Reading a designed interface on a thioesterase, one replacement at a time

The target is an acyl-CoA thioesterase from Pseudonocardiaceae, possibly just one domain of it: MSHTLTHRVPFADTDASGRIHWSSVFRWVELAEHELLRAAGVVDVGPFPRRAAEVSYLRGLAAGDEVEIRLDVVRTGRTSVTYGWQVTRDGEVCVEGGHTVVHVDGDGRPAPWPVPAAVSPGR

The binder is a 71-residue miniprotein, and the starting design is: MSPLEGLRLTLRAPPPGDELMVRATMPPRRLRAQAREILREARRLAREFSGVEETRQEGDTLVLRMRRRRA

Co-folded model of the target and the binder:
Amino acid sequence: MSHTLTHRVPFADTDASGRIHWSSVFRWVELAEHELLRAAGVVDVGPFPRRAAEVSYLRGLAAGDEVEIRLDVVRTGRTSVTYGWQVTRDGEVCVEGGHTVVHVDGDGRPAPWPVPAAVSPGR
Amino acid sequence: MSPLEGLRLTLRAPPPGDELMVRATMPPRRLRAQAREILREARRLAREFSGVEETRQEGDTLVLRMRRRRA
């Protein structure tokens, strides 16, 4: 299960030198995550807590760069989903990583995802 | 060149989430040459977790442990 988002890096996502803040990538990836979940029929996409993240910064990105963010579901658990993702510019991987999201109920406790059976293993 | 190029970050904040462990890995030559910049960037990037409790180097890896200052 995968989703691709096209994004042009805005100046707001860079520092005074024109290089991206590391945290900008997580915002872009979160947008792709929400689009993937909505396309799969998930009504409440979050935000939900992040338990873990791994990121490799391979090449620099700057304002005005046009990138493609590919997000894949790597693993699904009862209350969590692990994503893998890549940010490419002109077919070249610039940043890549993954993260794990934990679904929580109204009390903040881990709970099964309210998603189609293909994503959630059910009760 | 971006000071982040060649950096790998691992962040873990398991529930209840009052601690963040950051592991920053870079090739040893670059790590030695850029250690201060990498450390500054890691602290800047983890602003919601302030009050660094521990910093150490394990070969090609810098390990930072931080506490959440506010919920």
């Amino acid at each position: 299960m995968s989703h691709t988002l096209t994004h042009r890096v805005p100046f707001a996502d860079t520092d005074a030198s024109g290089r991206i803040h590391w945290s900008s990538v997580f915002r872009w990836v979160e947008l792709a995550e929400h689009e993937l979940l909505r396309a799969a029929g998930v009504v409440d996409v979050g935000p939900f807590p992040r338990r873990a993240a791994e990121v490799s910064y391979l090449r620099g990105l700057a304002a005005g760069d046009e990138v493609e963010i590919r997000l894949d579901v790597v693993r699904t658990g009862r209350t969590s989903v692990t994503y893998g993702w890549q940010v490419t510019r002109d077919g070249e991987v610039c940043v890549e990583g993954g993260h794990t999201v934990v679904h929580v109920d109204g009390d903040g406790r881990p709970a099964p995802w309210p998603v189609p059976a293909a994503v959630s293993p059910g009760r | 060149m971006s000071p982040l190029e060649g950096l790998r970050l691992t962040l873990r904040a398991p529930p209840p989430g009052d601690e963040l462990m950051v592991r920053a890995t870079m090739p040893p030559r670059r790590l030695r040459a850029q250690a201060r910049e990498i450390l500054r960037e890691a602290r800047r990037l983890a602003r919601e977790f302030s009050g660094v409790e521990e910093t150490r180097q394990e070969g090609d890896t810098l390990v930072l442990r931080m506490r959440r200052r506010r919920a």

Everything here is computed, not measured: a model predicts each complex and judges how well the two partners should bind, so nobody yet knows whether any of these designs really does.

In the starting design, the binder's first strand lies alongside a target strand. Leu7, Leu9 and Leu11 of the binder make backbone hydrogen bonds with the target's Tyr57, Val55 and Ala53, and Gly6 and Ala13 extend the pairing to Tyr57 and Arg51. The side chains of Leu4 and Leu9 rest against the target's Trp22 and Tyr57, and Leu7 also touches Tyr57. From the binder's first helix, Leu45 reaches Trp22 too. Pro3 and Glu5, in the loop before the strand, touch the target's Arg19 and Leu58. So the site is a strand edge to pair with, next to a greasy, aromatic patch. Each mutant below is compared with the best design so far.

1. Ser2Gln changes a loop residue near the binder's start. This mutant is predicted to be harmless, ranking level with the starting design. Ser2 only grazes the target's Arg19 and Gly60, and Gln2 does the same. Trading one small polar side chain for a longer polar one probably matters little where contact is this thin. The starting design stays the reference.

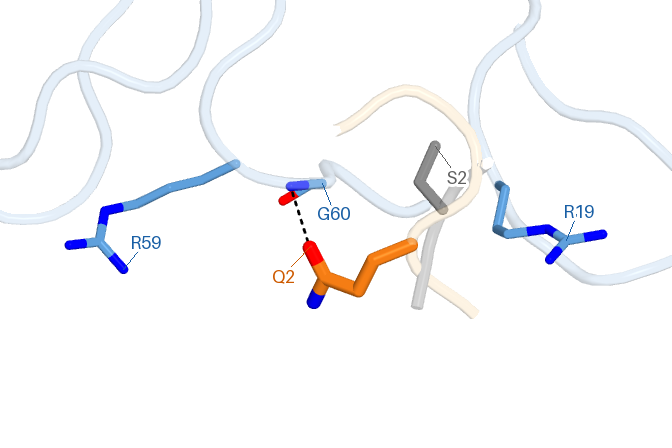
Close-up of Ser2Gln, old side chain gray and new one orange, with the target's Arg19, Arg59 and Gly60 in blue. In every panel, a dashed line is a polar contact in that particular model; the discussion ignores those that don't recur across predictions.

2. Leu7Glu/Arg44Gln pairs a strand replacement with one on the first helix. Together they have a roughly neutral predicted effect, and the starting design is kept. Leu7 loses its side-chain contact with the target's Tyr57, though the backbone pairing there survives. Arg44 had only a marginal touch on the target's His21, and Gln44 has none. The whole pose also shifts: Pro3 and Leu4 let go of Arg19, Trp22 and Tyr57, while the binder's Met1 and Ser2 pick up contacts with Trp22 and Asp15. Those gains may offset the losses, so this doesn't show that Glu7 suits the original pose.

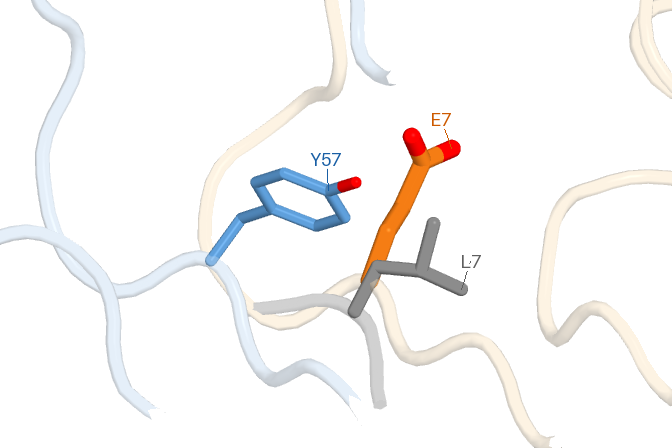
Close-up of Leu7Glu beside the target's Tyr57.

3. Leu9Phe/Arg44Gln goes one step further along the strand, with the same helix replacement. The pair is predicted to be harmful, so neither is kept. Leu9 sits against the target's Trp22 and Tyr57 and pairs with Val55. The model isn't sure where the mutant sits, so the new contacts can't be read. The larger Phe may be too big for this spot, but no mutant tests it alone.

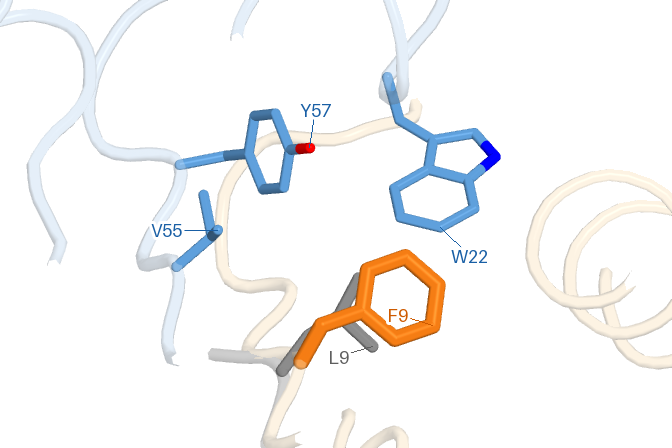
Close-up of Leu9Phe with the target's Trp22, Val55 and Tyr57.

4. Pro3Asp puts an acid in the loop before the strand. It is predicted to be harmless, and the starting design remains the best design so far. Pro3 rests on the target's Arg19, whereas Asp3 has no lasting contact. Opposite charges could attract here, but no salt bridge appears, and losing the Pro3 contact seems to cost little.

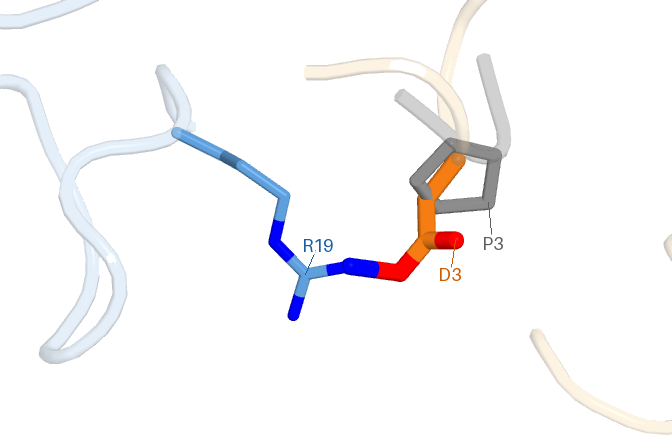
Close-up of Pro3Asp near the target's Arg19.

5. Leu7Tyr replaces the aliphatic side chain facing Tyr57 with an aromatic one. The complex is predicted to be destabilized, and Leu7 stays. Leu7 combines backbone pairing with a side-chain contact, both to Tyr57. For Tyr7 the model settles on no reliable pose, so the damage can't be traced to a particular contact. The bulk of the ring is a reasonable suspect.

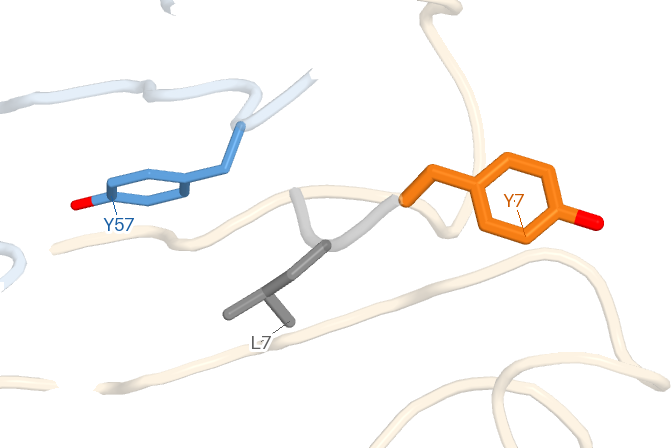
Close-up of Leu7Tyr, the mutant laid onto the earlier design's pose, with the target's Tyr57.

6. Thr10Arg/Leu11Ile changes two neighbors on the strand. The predicted effect is close to zero, and neither is carried forward. Thr10 lightly touches the target's Ala53 and Glu54; Arg10 settles more firmly against Glu54, as opposite charges would allow. Ile11 keeps the backbone pairing with Ala53 and adds a contact with the target's Phe26, while the binder's Leu45 gains one with Ser23. More contacts, then, but no better ranking, and the contacts don't say why.

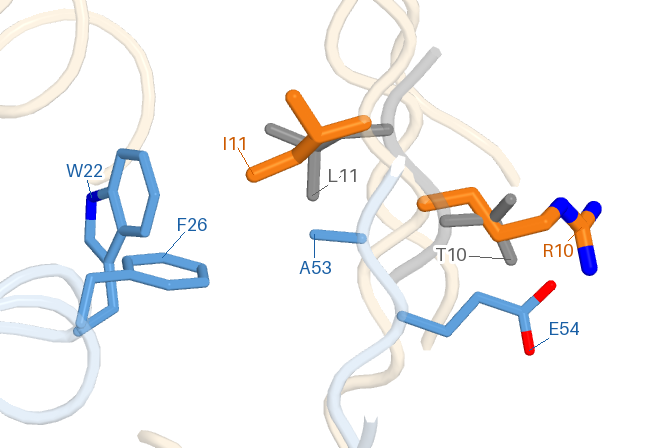
Close-up of Thr10Arg and Leu11Ile with the target's Trp22, Phe26, Ala53 and Glu54.

7. Leu7Phe tries the other common aromatic at position 7. This mutant is predicted to be harmful, and the starting design holds its place. As with Tyr7, the contact and pairing that Leu7 makes with Tyr57 have no trustworthy counterpart, because the predicted pose is uncertain. Phe lacks Tyr's hydroxyl, so that group alone is unlikely to be the problem; ring size may be.

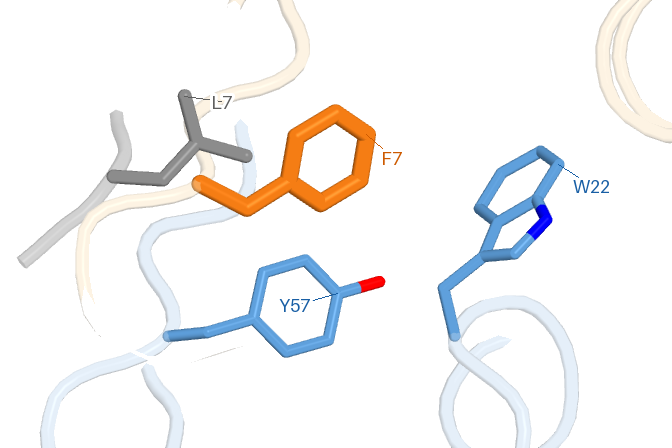
Close-up of Leu7Phe with the target's Trp22 and Tyr57.

8. Ser2Leu/Arg44Ile makes two polar positions greasy, one in the loop and one on the helix. The pair is predicted to be harmless, with no gain to carry forward. Ser2 loses its faint touch on Arg19 and Gly60, and Arg44 its faint touch on His21. Meanwhile the side chain of the binder's Glu5 gains a hydrogen bond to the backbone of Gly60. The new greasy groups probably add little because neither finds a steady partner on the target.

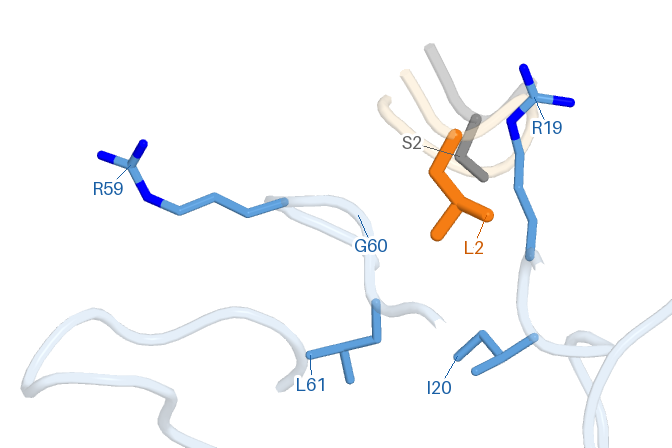
Close-up of Ser2Leu with the target's Arg19, Ile20, Arg59, Gly60 and Leu61.

9. Arg47Pro falls in the loop just after the first helix. The predicted effect is positive and large, and Pro47 is carried forward in the new best design so far. Yet neither Arg47 nor Pro47 has a steady contact with the target. The one listed change is a new contact between the binder's Glu41 and Ser23, which hardly accounts for a gain this size. Proline restricts the backbone, so it may help the binder hold its own shape, but the contacts can't confirm that.

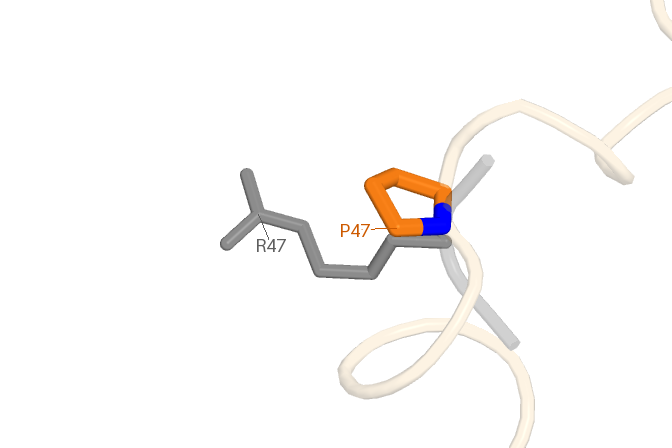
Close-up of Arg47Pro, the old binder laid onto the new pose, with no target residue close enough to be drawn.

10. Leu9Ile, built on the Pro47 design, swaps one aliphatic side chain for another of the same size. It is predicted to be helpful, and Ile9 joins Pro47 in the best design so far. Ile9 keeps everything Leu9 had: the contacts with Trp22 and Tyr57 and the pairing with Val55. Glu41 even loses its contact with Ser23, so the contacts don't explain the gain. Ile branches closer to the backbone, a shape that often suits strands, which may be the reason.

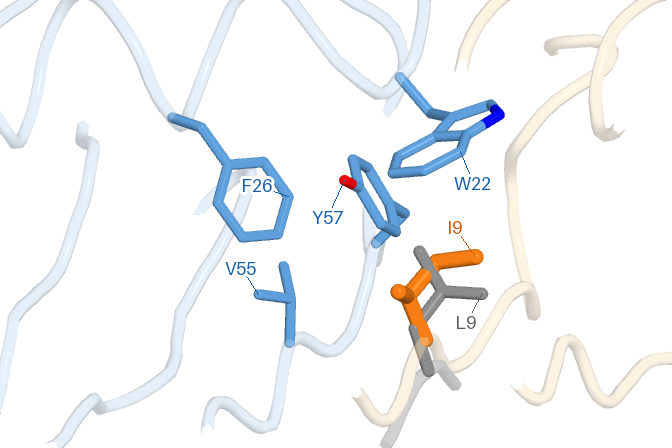
Close-up of Leu9Ile with the target's Trp22, Phe26, Val55 and Tyr57.

11. Leu11Ile/Gly17Phe combines a strand replacement with one in the following loop. Together they are predicted to stabilize the complex, and both are carried forward. Ile11 keeps the contact with Phe26 and the pairing with Ala53, but drops Leu11's side-chain contact with Ala53. Gly17 touched nothing; Phe17 reaches the target's Pro49, Val102 and Val104, and the binder's Pro15 now meets Pro110. The new greasy contacts around Phe17 are a likely source of the gain, though the pair was never split.

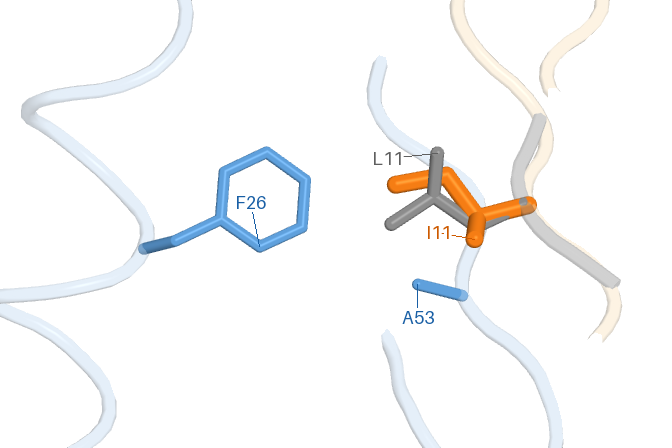
Close-up of Leu11Ile with the target's Phe26 and Ala53.

12. Thr25Glu/Glu41Asp changes a residue on the second strand and one on the helix. The predicted effect is neutral, and neither is kept. Position 25 has no steady target contact before or after. Glu41 hydrogen-bonds to His21 and Ser23 and touches His21 and Trp22. Asp41, shorter but equally charged, bonds to the backbone of Trp22 instead and touches all three residues, while the binder's Arg44 moves against His21. One set of polar contacts seems to stand in for the other.

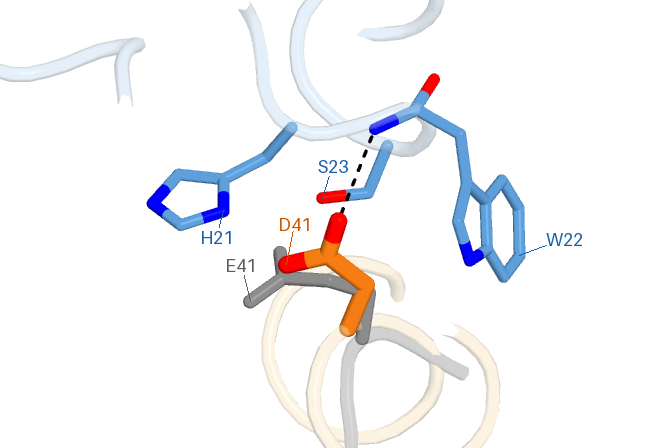
Close-up of Glu41Asp with the target's His21, Trp22 and Ser23.

13. Leu7Lys places a positive charge at position 7. This mutant is predicted to be strongly harmful, so Leu7 stays. In the current best design so far, Leu7 touches both Trp22 and Tyr57; Lys7 keeps Tyr57 and the backbone pairing but leaves Trp22. The backbone hydrogen bond from the binder's Ile38 to Trp22 disappears too, although Glu41 regains Ser23. A charged chain is probably a poor replacement for a greasy one beside Trp22.

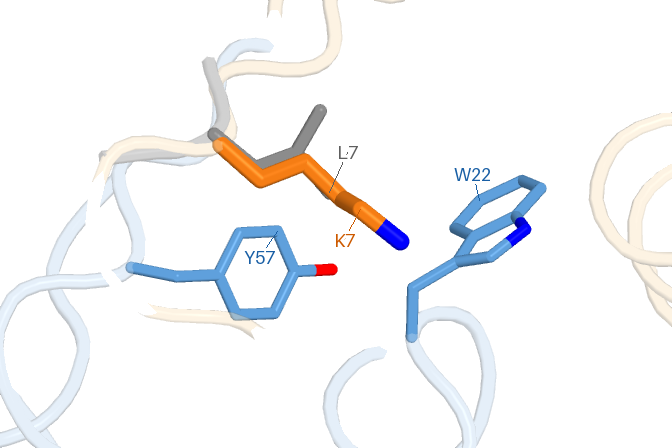
Close-up of Leu7Lys with the target's Trp22 and Tyr57.

14. Ala13Val enlarges the residue where the strand gives way to loop. It is predicted to be harmless, and Ala13 is retained. The backbone pairing with the target's Arg51 is the same with either residue, while Pro15 loses its contact with Pro110. Since position 13 works through its backbone, a slightly larger side chain probably has little to change.

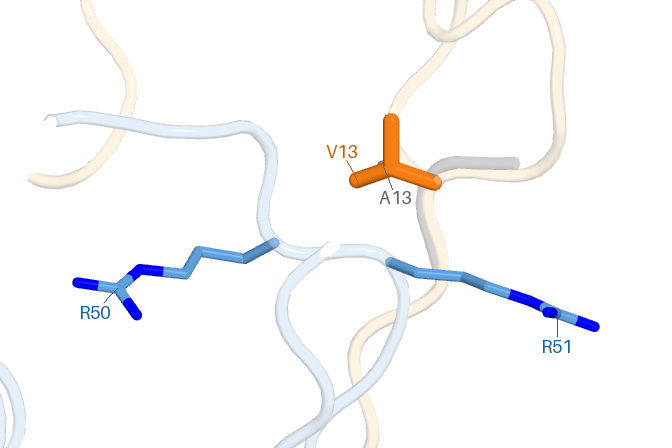
Close-up of Ala13Val with the target's Arg50 and Arg51.

15. Ile38Leu makes a subtle swap on the first helix. Even so, it is predicted to destabilize the complex severely, and Ile38 stays. Ile38 gives a backbone hydrogen bond to Trp22; Leu38 touches Trp22 with its side chain but loses that bond. Further off, Leu7 leaves Trp22, Ile11 trades Phe26 for Ala53, and the salt bridge between the binder's Arg12 and the target's Glu54 is gone. The different side-chain shape may disturb how the helix and strand sit together.

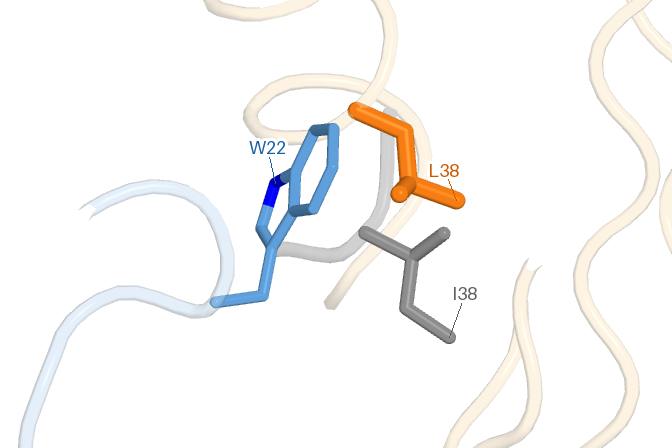
Close-up of Ile38Leu with the target's Trp22.

16. Leu4Thr/Ile11Phe alters the loop before the strand and the strand itself. The pair is predicted to be very harmful, and neither is kept. Leu4 touches Ile20, Trp22 and Tyr57, while the smaller, more polar Thr4 keeps only Trp22. Phe11 still pairs with Ala53 but exchanges Phe26 for Ala53 as its side-chain contact. The pose shifts as well, costing Ile9 its contact with Tyr57, Pro15 its contact with Pro110 and Phe17 its contact with Pro49. Lost greasy contact probably hurts, but the blame can't be divided between the two.

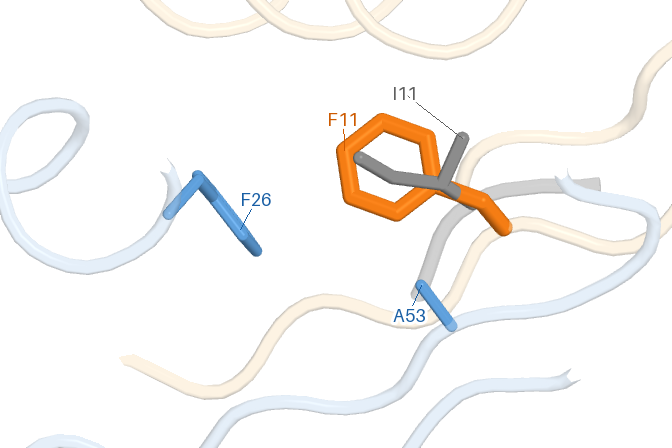
Close-up of Ile11Phe with the target's Phe26 and Ala53.

17. Leu7Phe returns, now on the improved background. The predicted effect is strongly negative, and Leu7 stays. This time the pose is readable, and Phe7 keeps Leu7's contacts with Trp22 and Tyr57 and its backbone pairing. The changes are nearby: Ile9 moves from Tyr57 to Val55, and Ile38 loses its backbone bond to Trp22. The bulkier ring may push its neighbors out of place, though these shifts look modest for so large a drop.

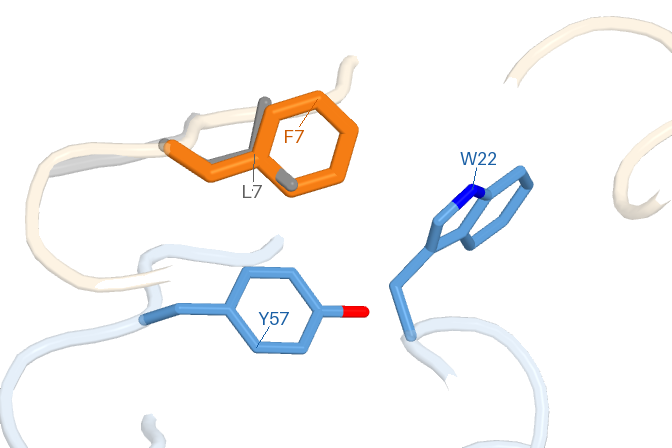
Close-up of Leu7Phe with the target's Trp22 and Tyr57.

The overall best is therefore the design carrying Arg47Pro, Leu9Ile, Leu11Ile and Gly17Phe, predicted to be far better than the start: MSPLEGLRITIRAPPPFDELMVRATMPPRRLRAQAREILREARRLAPEFSGVEETRQEGDTLVLRMRRRRA

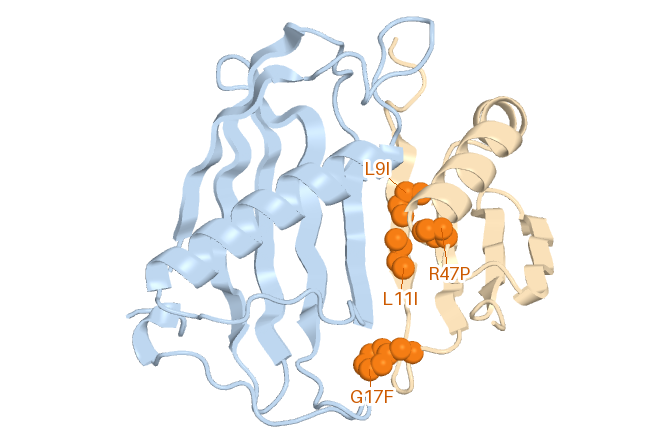
The whole final complex, target pale blue and binder pale orange, with the side chains that differ from the start as orange spheres.

What does this target want from a binder? The predictions favor a strand that pairs with target residues 51 to 57 and shows aliphatic side chains to Trp22, Phe26 and Tyr57. Leu at position 7 is the clearest case: Phe, Tyr and Lys are all predicted to be harmful there, and Glu was tolerated only alongside Arg44Gln in a shifted pose. Position 9 favors Ile over Leu, while Phe fared badly in a pair. Ile at position 11 is at least compatible with a good interface, and Leu at position 4 makes broad greasy contact, but their replacements were only ever tested in pairs.

On the helix, Ile38 is worth keeping. Its backbone bond to Trp22 is missing from three of the strongly harmful mutants, a link that is suggestive but not proof. Position 41 wants an acid that can hydrogen-bond around His21, Trp22 and Ser23, and Asp seems to serve about as well as Glu. In the loop after the strand, an aromatic at position 17 probably earns its place against Pro49, Val102 and Val104.

Positions 2, 3 and 13 tolerate change but offer little. Pro47 is the reminder that a residue far from the target can matter a great deal. The things to avoid are aromatic bulk or a lysine at position 7, and any swap that unsettles the packing around Trp22, however conservative it looks on paper.